An antibody Fv against Pseudomonas acyl carrier protein

We start with an antibody Fv, modelled against a largely helical, acidic face of the acyl carrier protein from Pseudomonas.

The target: MLLVGFSVRFETEGKVIELLSDYFSMDYGVIVLGSSLVEDLYVDSIELLEIVMMLNDAFGIVLPEREVANLRVVDDICCLVWAEQSLIDN

The starting design: VH: EVQLQQPGPVLVKPGPSVKISCKASGFTLTKHVIHWVKQSHGKSLEWIGLVFPGNGETYYNQQFKGKATLTVDTSSSTAYMDLNSLTSEDSAVYYCTRRILSTRAFDVWGTGTTVTVSS VL: QIVLTQSPALMAASPGEKVTITCSVSSSVSKHKLHWYQQKSETSPKPWIYGASNLFSGVPVRFSGSGSGTSYSLTISSMEAEDAATYYCQQSSSDPITFGGGTKLEIK

Predicted complex (target, then binder):
Amino acid sequence: MLLVGFSVRFETEGKVIELLSDYFSMDYGVIVLGSSLVEDLYVDSIELLEIVMMLNDAFGIVLPEREVANLRVVDDICCLVWAEQSLIDN
Amino acid sequence: EVQLQQPGPVLVKPGPSVKISCKASGFTLTKHVIHWVKQSHGKSLEWIGLVFPGNGETYYNQQFKGKATLTVDTSSSTAYMDLNSLTSEDSAVYYCTRRILSTRAFDVWGTGTTVTVSS
Amino acid sequence: QIVLTQSPALMAASPGEKVTITCSVSSSVSKHKLHWYQQKSETSPKPWIYGASNLFSGVPVRFSGSGSGTSYSLTISSMEAEDAATYYCQQSSSDPITFGGGTKLEIK
Repeated sequence: MLLVGFSVRFETEGKVIELLSDYFSMDYGVIVLGSSLVEDLYVDSIELLEIVMMLNDAFGIVLPEREVANLRVVDDICCLVWAEQSLIDN
Repeated sequence: EVQLQQPGPVLVKPGPSVKISCKASGFTLTKHVIHWVKQSHGKSLEWIGLVFPGNGETYYNQQFKGKATLTVDTSSSTAYMDLNSLTSEDSAVYYCTRRILSTRAFDVWGTGTTVTVSS
Repeated sequence: QIVLTQSPALMAASPGEKVTITCSVSSSVSKHKLHWYQQKSETSPKPWIYGASNLFSGVPVRFSGSGSGTSYSLTISSMEAEDAATYYCQQSSSDPITFGGGTKLEIK
């Protein structure tokens, strides 16, 4: 039970970081959970929309616009994706 | 070779609509977003909006909401733009283009489609 | 929305001359989101410089770009006939994406 829950969350984090690394053409390990979307990755509002569209497709989810507006660091993305996945799995 | 192919010039009457195709080859659409740009008579470039081919999601420049509709047919690797309610102000060259992830710039531009709306 | 003002709108340069084209931006933008395109008559724009200063593959090294905040420039260290074209700056730092009005560069 705990091992399965840990595995799903870890896979979500890994997949998010992989997708962002591909989007920004960055080497493995450069993007971390603490990376700032604006200050470290220079994400603008159009790029944020593109990232959200790619995440929705990759995870089969729909990230709420209200929550997207509050994203600041990569970990925020991971948490939101994981939360939306949990809702669908129910 | 990475390409975005568009149809040649079109002449249309005011009022109806025109649909412009943008056929992609040489790259994977699921890693790119297709943007559309208007160029009025060899002058300014205006951003129209974008579509993500993976799921068909769109976003529009407010100036073009209601004027342009962006769609995708992934089975044919083709993006489309519909321009409705045509007037002479819609006469321009229309480009599709993609953003490359490493530069954040438009690296591949379509061949361009000249739309002429005759009165 | 962010307005990009290019100067001059039109210029000519002799072979070998140094050319500088400017792009003035109405509000500060990230240099990572400031790009340049070259367009010759009857053709599509070509990617030229990205992130203010990085040359796209195939762009001659006589081209360079610089700037930050509200002031950016494209420089040709020694003008060649093939450099005659219209150059556009573009920003994506703020919605909507906007372009400069262009600088038409002619060879003397």

Numbering runs sequentially along each chain and follows no antibody scheme. Every structure and every verdict on binding here is computed, not measured.

At the centre, heavy-chain Arg99 forms salt bridges with the target's Glu47 and Glu50, and heavy-chain His35 hydrogen-bonds to Glu50. Heavy-chain Arg104 and light-chain Lys33 also pair with target carboxylates and reach the backbone around the target's Tyr42. To one side, the heavy-chain CDR-H2 loop covers the target's Leu49, Met53 and Met54. On another, CDR-H3 meets the target's Tyr23 and Phe24. Each new design is built on, and compared with, the best so far, which we call the template.

1. Here is the call for heavy-chain H35F with light-chain I97T: predicted binding is down. Phe35 cannot make the histidine's hydrogen bond to the target's Glu50, and the smaller, polar Thr97 loses hold of the target's Ile46. Heavy-chain Trp47 and light-chain Asp95 also leave Ile46, although heavy-chain Leu50 picks it up. Either edit could be responsible, and we keep neither.

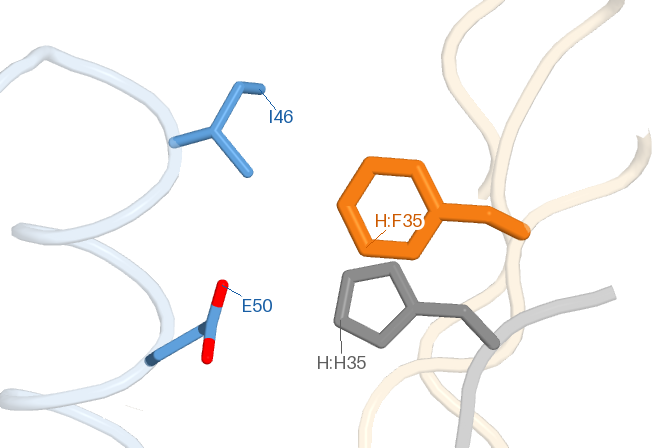
Heavy-chain H35F near target Ile46 and Glu50, with the old side chain gray, the new one orange and the target's residues blue. The close-ups each come from a single predicted structure, whose polar contacts are dashed; the description keeps to bonds found in a majority of the models.

2. For heavy-chain R99H with light-chain S93G, the predicted binding outlook is strongly negative. The complex can no longer be placed reliably, so we have no new contacts to read. Ser93 only grazes the target's Asp44 in the template, whereas Arg99 bridges the target's Glu47 and Glu50. A short, mostly neutral histidine is the likelier culprit, though the pair cannot prove it.

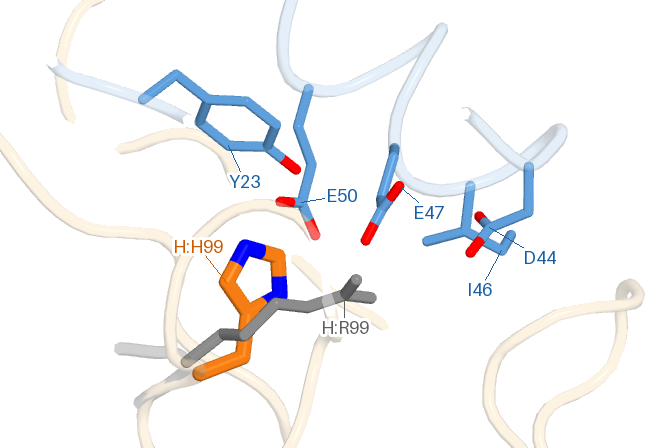
Heavy-chain R99H, laid onto the earlier design's pose, with target Tyr23, Asp44, Ile46, Glu47 and Glu50.

3. Now heavy-chain R99Y is evaluated, and the result is predicted to be a far looser binder than the template. Again no trustworthy pose emerges, and this time a single edit is enough. Both replacements at this CDR-H3 position suggest that the target's Glu47 and Glu50 need a long, positively charged partner.

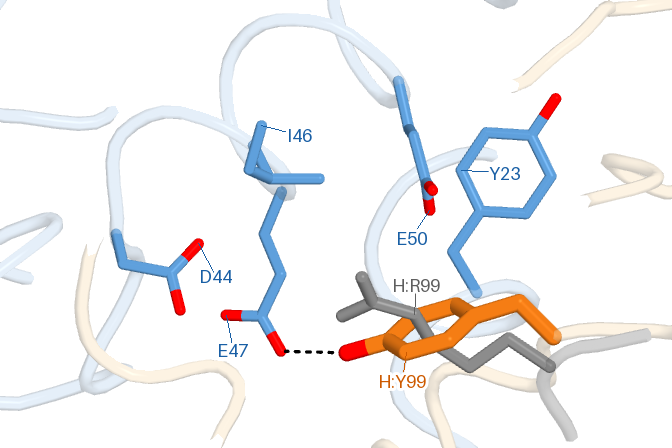
Heavy-chain R99Y with target Tyr23, Asp44, Ile46, Glu47 and Glu50.

4. The call for heavy-chain N55V is that predicted binding falls. Asn55, in CDR-H2, hydrogen-bonds to the backbone of the target's Met53. Valine gives that up and rests against the target's Asp57. A branched, nonpolar side chain may be a poor neighbour for that carboxylate.

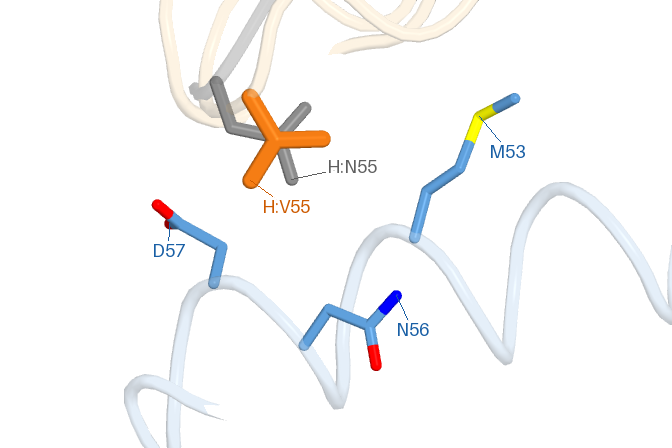
Heavy-chain N55V with target Met53, Asn56 and Asp57.

5. With heavy-chain L50R, the computed outlook for binding is sharply negative. Leu50, in CDR-H2, lies against the target's Met53, and with arginine there the model finds no dependable arrangement. Acidic as the target is, this spot probably lacks the room or the polarity for a large cation.

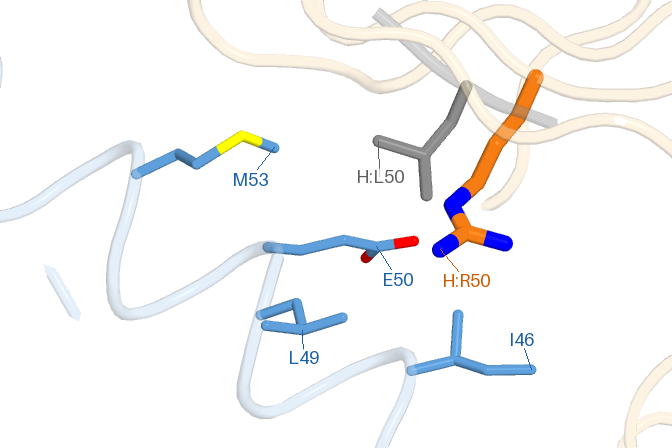
Heavy-chain L50R with target Ile46, Leu49, Glu50 and Met53.

6. We evaluate light-chain I97V and get a looser predicted binder than the template. Ile97, in CDR-L3, touches the target's Ile46, while valine, one carbon shorter, makes no lasting contact. Threonine loses the same contact in design 1, so reach seems to matter here.

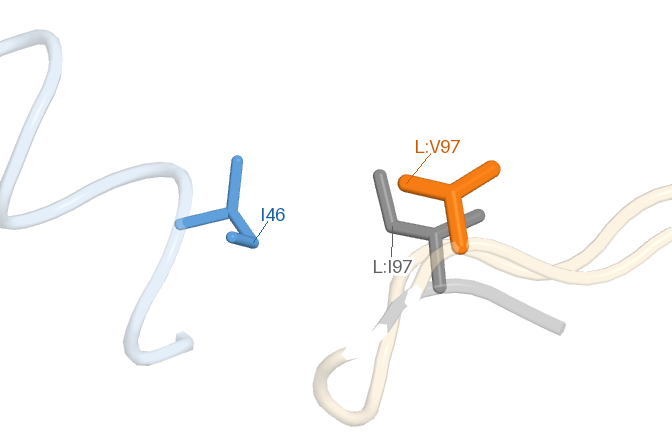
Light-chain I97V with target Ile46.

7. Here is the call for heavy-chain Y59L: modelled binding is down. Tyr59, in CDR-H2, leans on the target's Leu49. Leucine keeps that contact and adds the target's Ile46, so the contacts alone do not explain the decline. We stay with tyrosine.

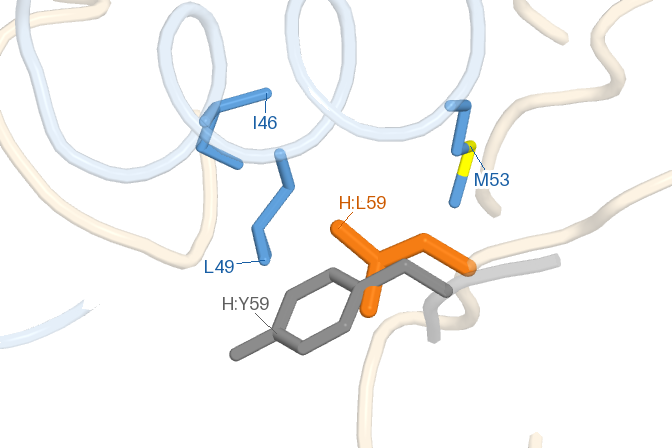
Heavy-chain Y59L with target Ile46, Leu49 and Met53.

8. For heavy-chain E57Y with light-chain H32Y, the predicted outlook is strongly negative. Glu57 lies along the target's Met53 and hydrogen-bonds to its Asn56. Tyr57 does neither and meets the target's Leu49 instead. In CDR-L1, Tyr32 touches the target's Tyr42 just as histidine does. The visible losses are at heavy-chain position 57, but we cannot divide the blame.

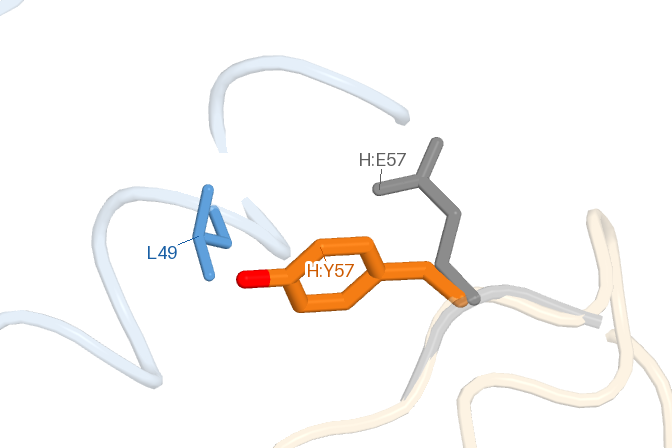
Heavy-chain E57Y with target Leu49, the old binder laid onto the new pose.

9. Next is heavy-chain L101P, and the result is predicted to bind more tightly than the template. Leu101 touches the target's Tyr23, while proline meets both Tyr23 and Phe24. Elsewhere, heavy-chain Arg99 gains a salt bridge to the target's Asp44, light-chain Lys33 settles against that same aspartate, and heavy-chain Asn55 meets the target's Asp57. Proline suits aromatic surfaces and may also hold CDR-H3 in a useful shape. This design becomes the template.

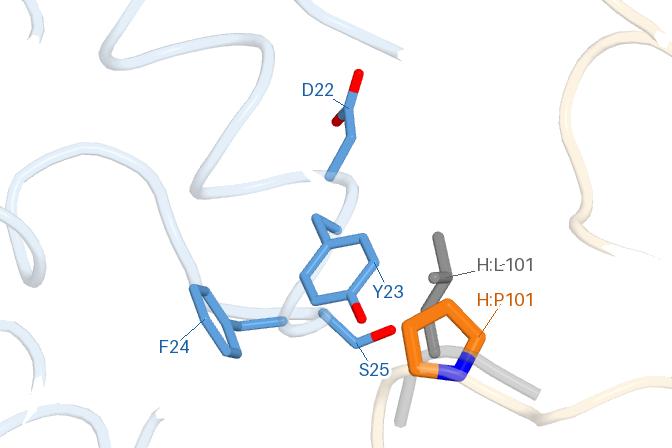
Heavy-chain L101P with target Asp22, Tyr23, Phe24 and Ser25.

10. The call for light-chain K33V is weaker predicted binding. Lys33, in CDR-L1, forms salt bridges with the target's Asp44 and Glu47, lies against its Tyr42 and hydrogen-bonds to the backbone there. Valine retains only a touch on Asp44, and heavy-chain Tyr59 loses the contact it has with the target's Ile46 in this template. Lysine's length and charge both appear useful.

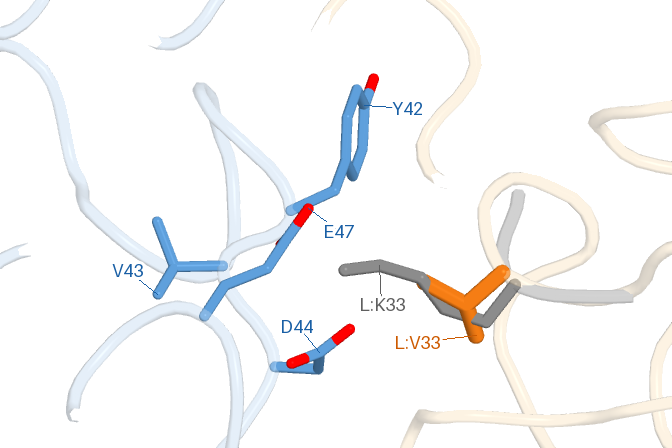
Light-chain K33V with target Tyr42, Val43, Asp44 and Glu47.

11. For heavy-chain Y59F, the modelled binding outlook is negative. Phenylalanine touches the target's Ile46 and Leu49 just as tyrosine does. Since leucine also falls short here, the hydroxyl may matter, but no hydrogen bond to the target appears that would explain it.

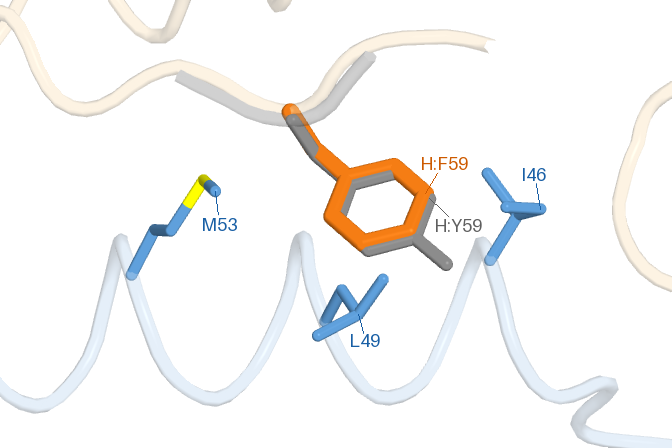
Heavy-chain Y59F with target Ile46, Leu49 and Met53.

12. We turn to heavy-chain F52Y, which is predicted to bind about as tightly as the template. Either ring covers the target's Met53, Met54 and Asp57. Tyrosine adds a hydrogen bond to Asp57, and heavy-chain Leu50 gains contact with the target's Glu50. The new bond may simply replace one to water. The template keeps Phe52.

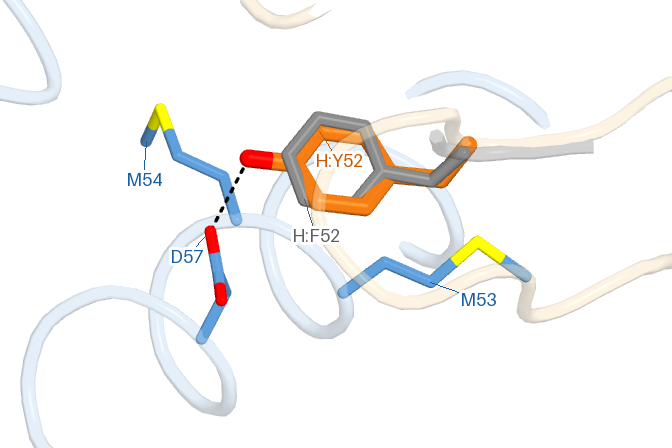
Heavy-chain F52Y with target Met53, Met54 and Asp57.

13. Here is the call for heavy-chain Y59L with heavy-chain P101H: predicted binding is down. Leu59 holds the target's Leu49 but misses Ile46, and His101 holds the target's Tyr23 but misses Phe24. Heavy-chain Leu50 gains the target's Glu50. Because Y59L is unfavorable alone in design 7, we cannot say what the histidine costs.

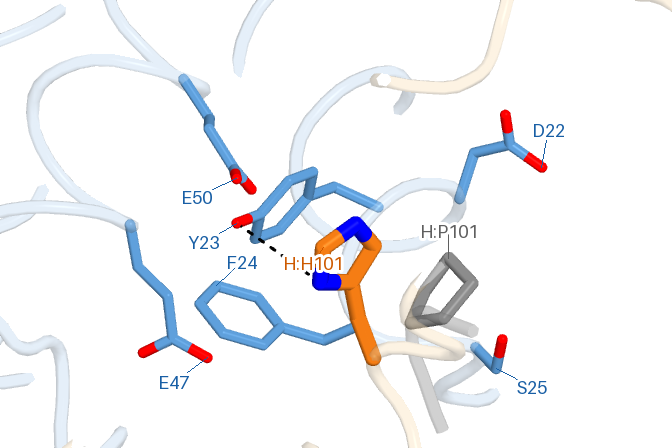
Heavy-chain P101H with target Asp22, Tyr23, Phe24, Ser25, Glu47 and Glu50.

14. For heavy-chain F52V with heavy-chain G54K, the computed outlook is heavily negative. Valine keeps the target's Met53 but loses Met54 and Asp57. Where glycine just brushes Asp57, Lys54 forms a salt bridge and also touches Met53. Meanwhile heavy-chain His35 loses its bond to the target's Glu50, and heavy-chain Leu50 and Asn55 lose their hold on Met53. Together the edits seem to unseat CDR-H2.

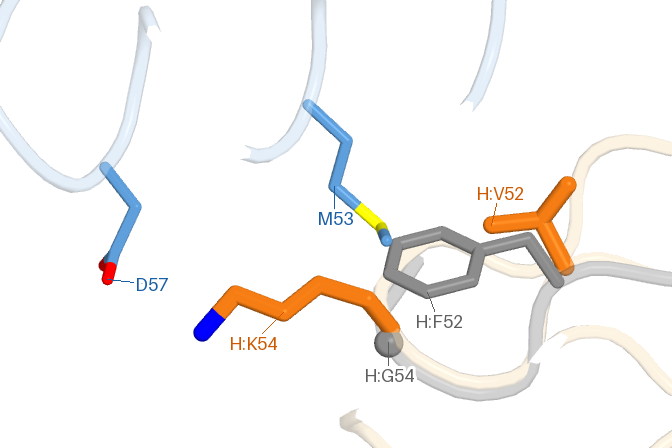
Heavy-chain F52V and G54K with target Met53 and Asp57, the old binder laid onto the new pose.

15. Now heavy-chain G54R is evaluated, and it gives a looser predicted binder than the template. Arginine also forms a salt bridge with the target's Asp57, and heavy-chain Asn55 again loses its bond to the target's Met53 backbone. The loop may depend on glycine's small size or backbone freedom more than it benefits from a charge pair.

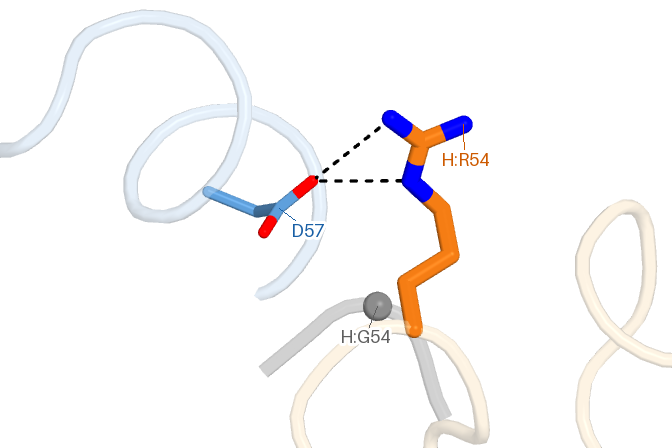
Heavy-chain G54R with target Asp57.

16. The call for heavy-chain S102G is that predicted binding is up. Serine and glycine both only skim the target's Phe24 and Ser25, so the contacts offer no explanation. Perhaps glycine lets CDR-H3 turn more comfortably after heavy-chain Pro101. We carry this edit into the template.

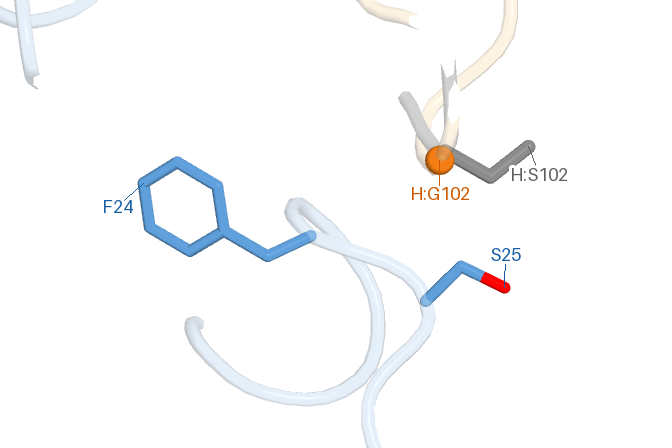
Heavy-chain S102G with target Phe24 and Ser25.

17. For heavy-chain V33F with heavy-chain I100E, the predicted binding outlook is positive. Val33, in CDR-H1, touches only the target's Glu50, whereas phenylalanine spans its Tyr23, Glu50 and Met53. Neither isoleucine nor glutamate at position 100 has a steady hold on the target. Heavy-chain Arg104 also gains close contact with the target's Glu47. The ring plausibly fills spare space, but neither edit is tested alone. Both join the template.

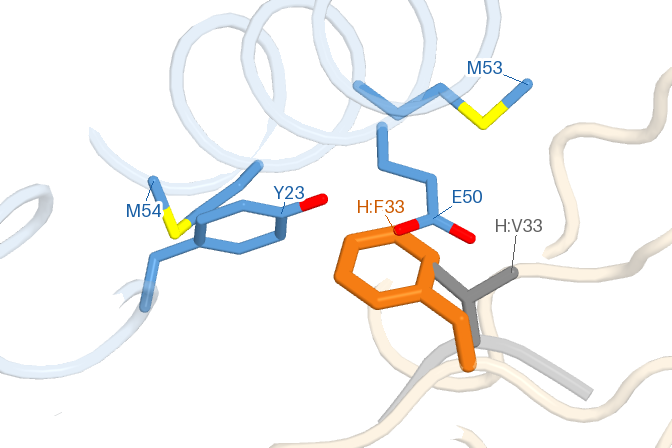
Heavy-chain V33F with target Tyr23, Glu50, Met53 and Met54.

18. We evaluate heavy-chain N55S, and it is predicted to bind about as well as the template. Serine stays against the target's Asp57 but drops the hydrogen bond to the Met53 backbone. Heavy-chain Arg99 loses its salt bridge to the target's Glu50 while gaining close contact with Glu47. So the backbone bond looks dispensable here, and valine's trouble in design 4 may lie in its shape or lack of polarity. Asn55 stays.

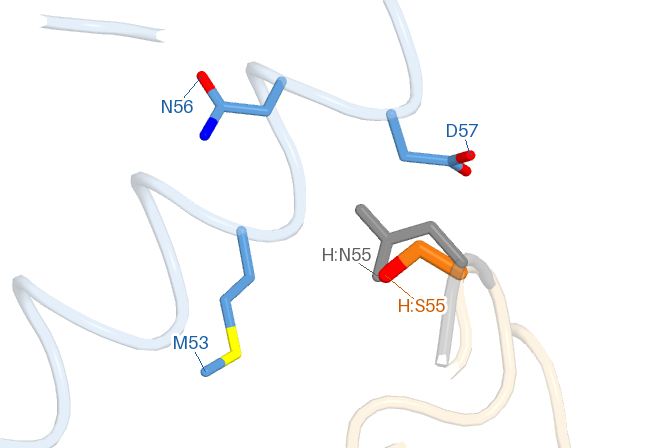
Heavy-chain N55S with target Met53, Asn56 and Asp57.

The best design overall is design 17, carrying heavy-chain V33F, I100E, L101P and S102G with the light chain unchanged. It is predicted to bind far better than the start, and its interface is modelled with confidence.

Its sequence: VH: EVQLQQPGPVLVKPGPSVKISCKASGFTLTKHFIHWVKQSHGKSLEWIGLVFPGNGETYYNQQFKGKATLTVDTSSSTAYMDLNSLTSEDSAVYYCTRREPGTRAFDVWGTGTTVTVSS VL: QIVLTQSPALMAASPGEKVTITCSVSSSVSKHKLHWYQQKSETSPKPWIYGASNLFSGVPVRFSGSGSGTSYSLTISSMEAEDAATYYCQQSSSDPITFGGGTKLEIK

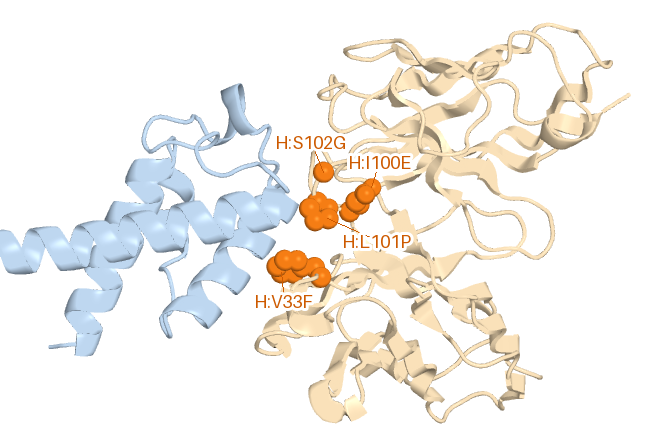
The whole final complex, with the target pale blue, the binder pale orange and side chains that differ from the start as orange spheres.

So what does this target want? The predictions favor long, positive side chains facing its Asp44, Glu47 and Glu50, above all heavy-chain Arg99, along with light-chain Lys33. Heavy-chain Arg104 and His35 complete that polar network, though the first is never edited and the second only in a pair.

Around this centre, the predictions favor well-fitted nonpolar contact. That means an aromatic ring at heavy-chain position 52 over the target's methionines, heavy-chain Leu50 beside Met53, and heavy-chain Tyr59 and light-chain Ile97 around the target's Ile46. They favor heavy-chain Pro101 and Gly102 by the target's Phe24 and, as a pair, heavy-chain Phe33 and Glu100, with the ring reaching the target's Tyr23 and Met53. Heavy-chain position 55 accepts a small polar residue.

They disfavor removing the central positive charges, trimming heavy-chain Tyr59 or light-chain Ile97, and putting large cations at heavy-chain positions 50 or 54. Even on this acidic surface, an extra salt bridge or hydrogen bond does not by itself improve predicted binding.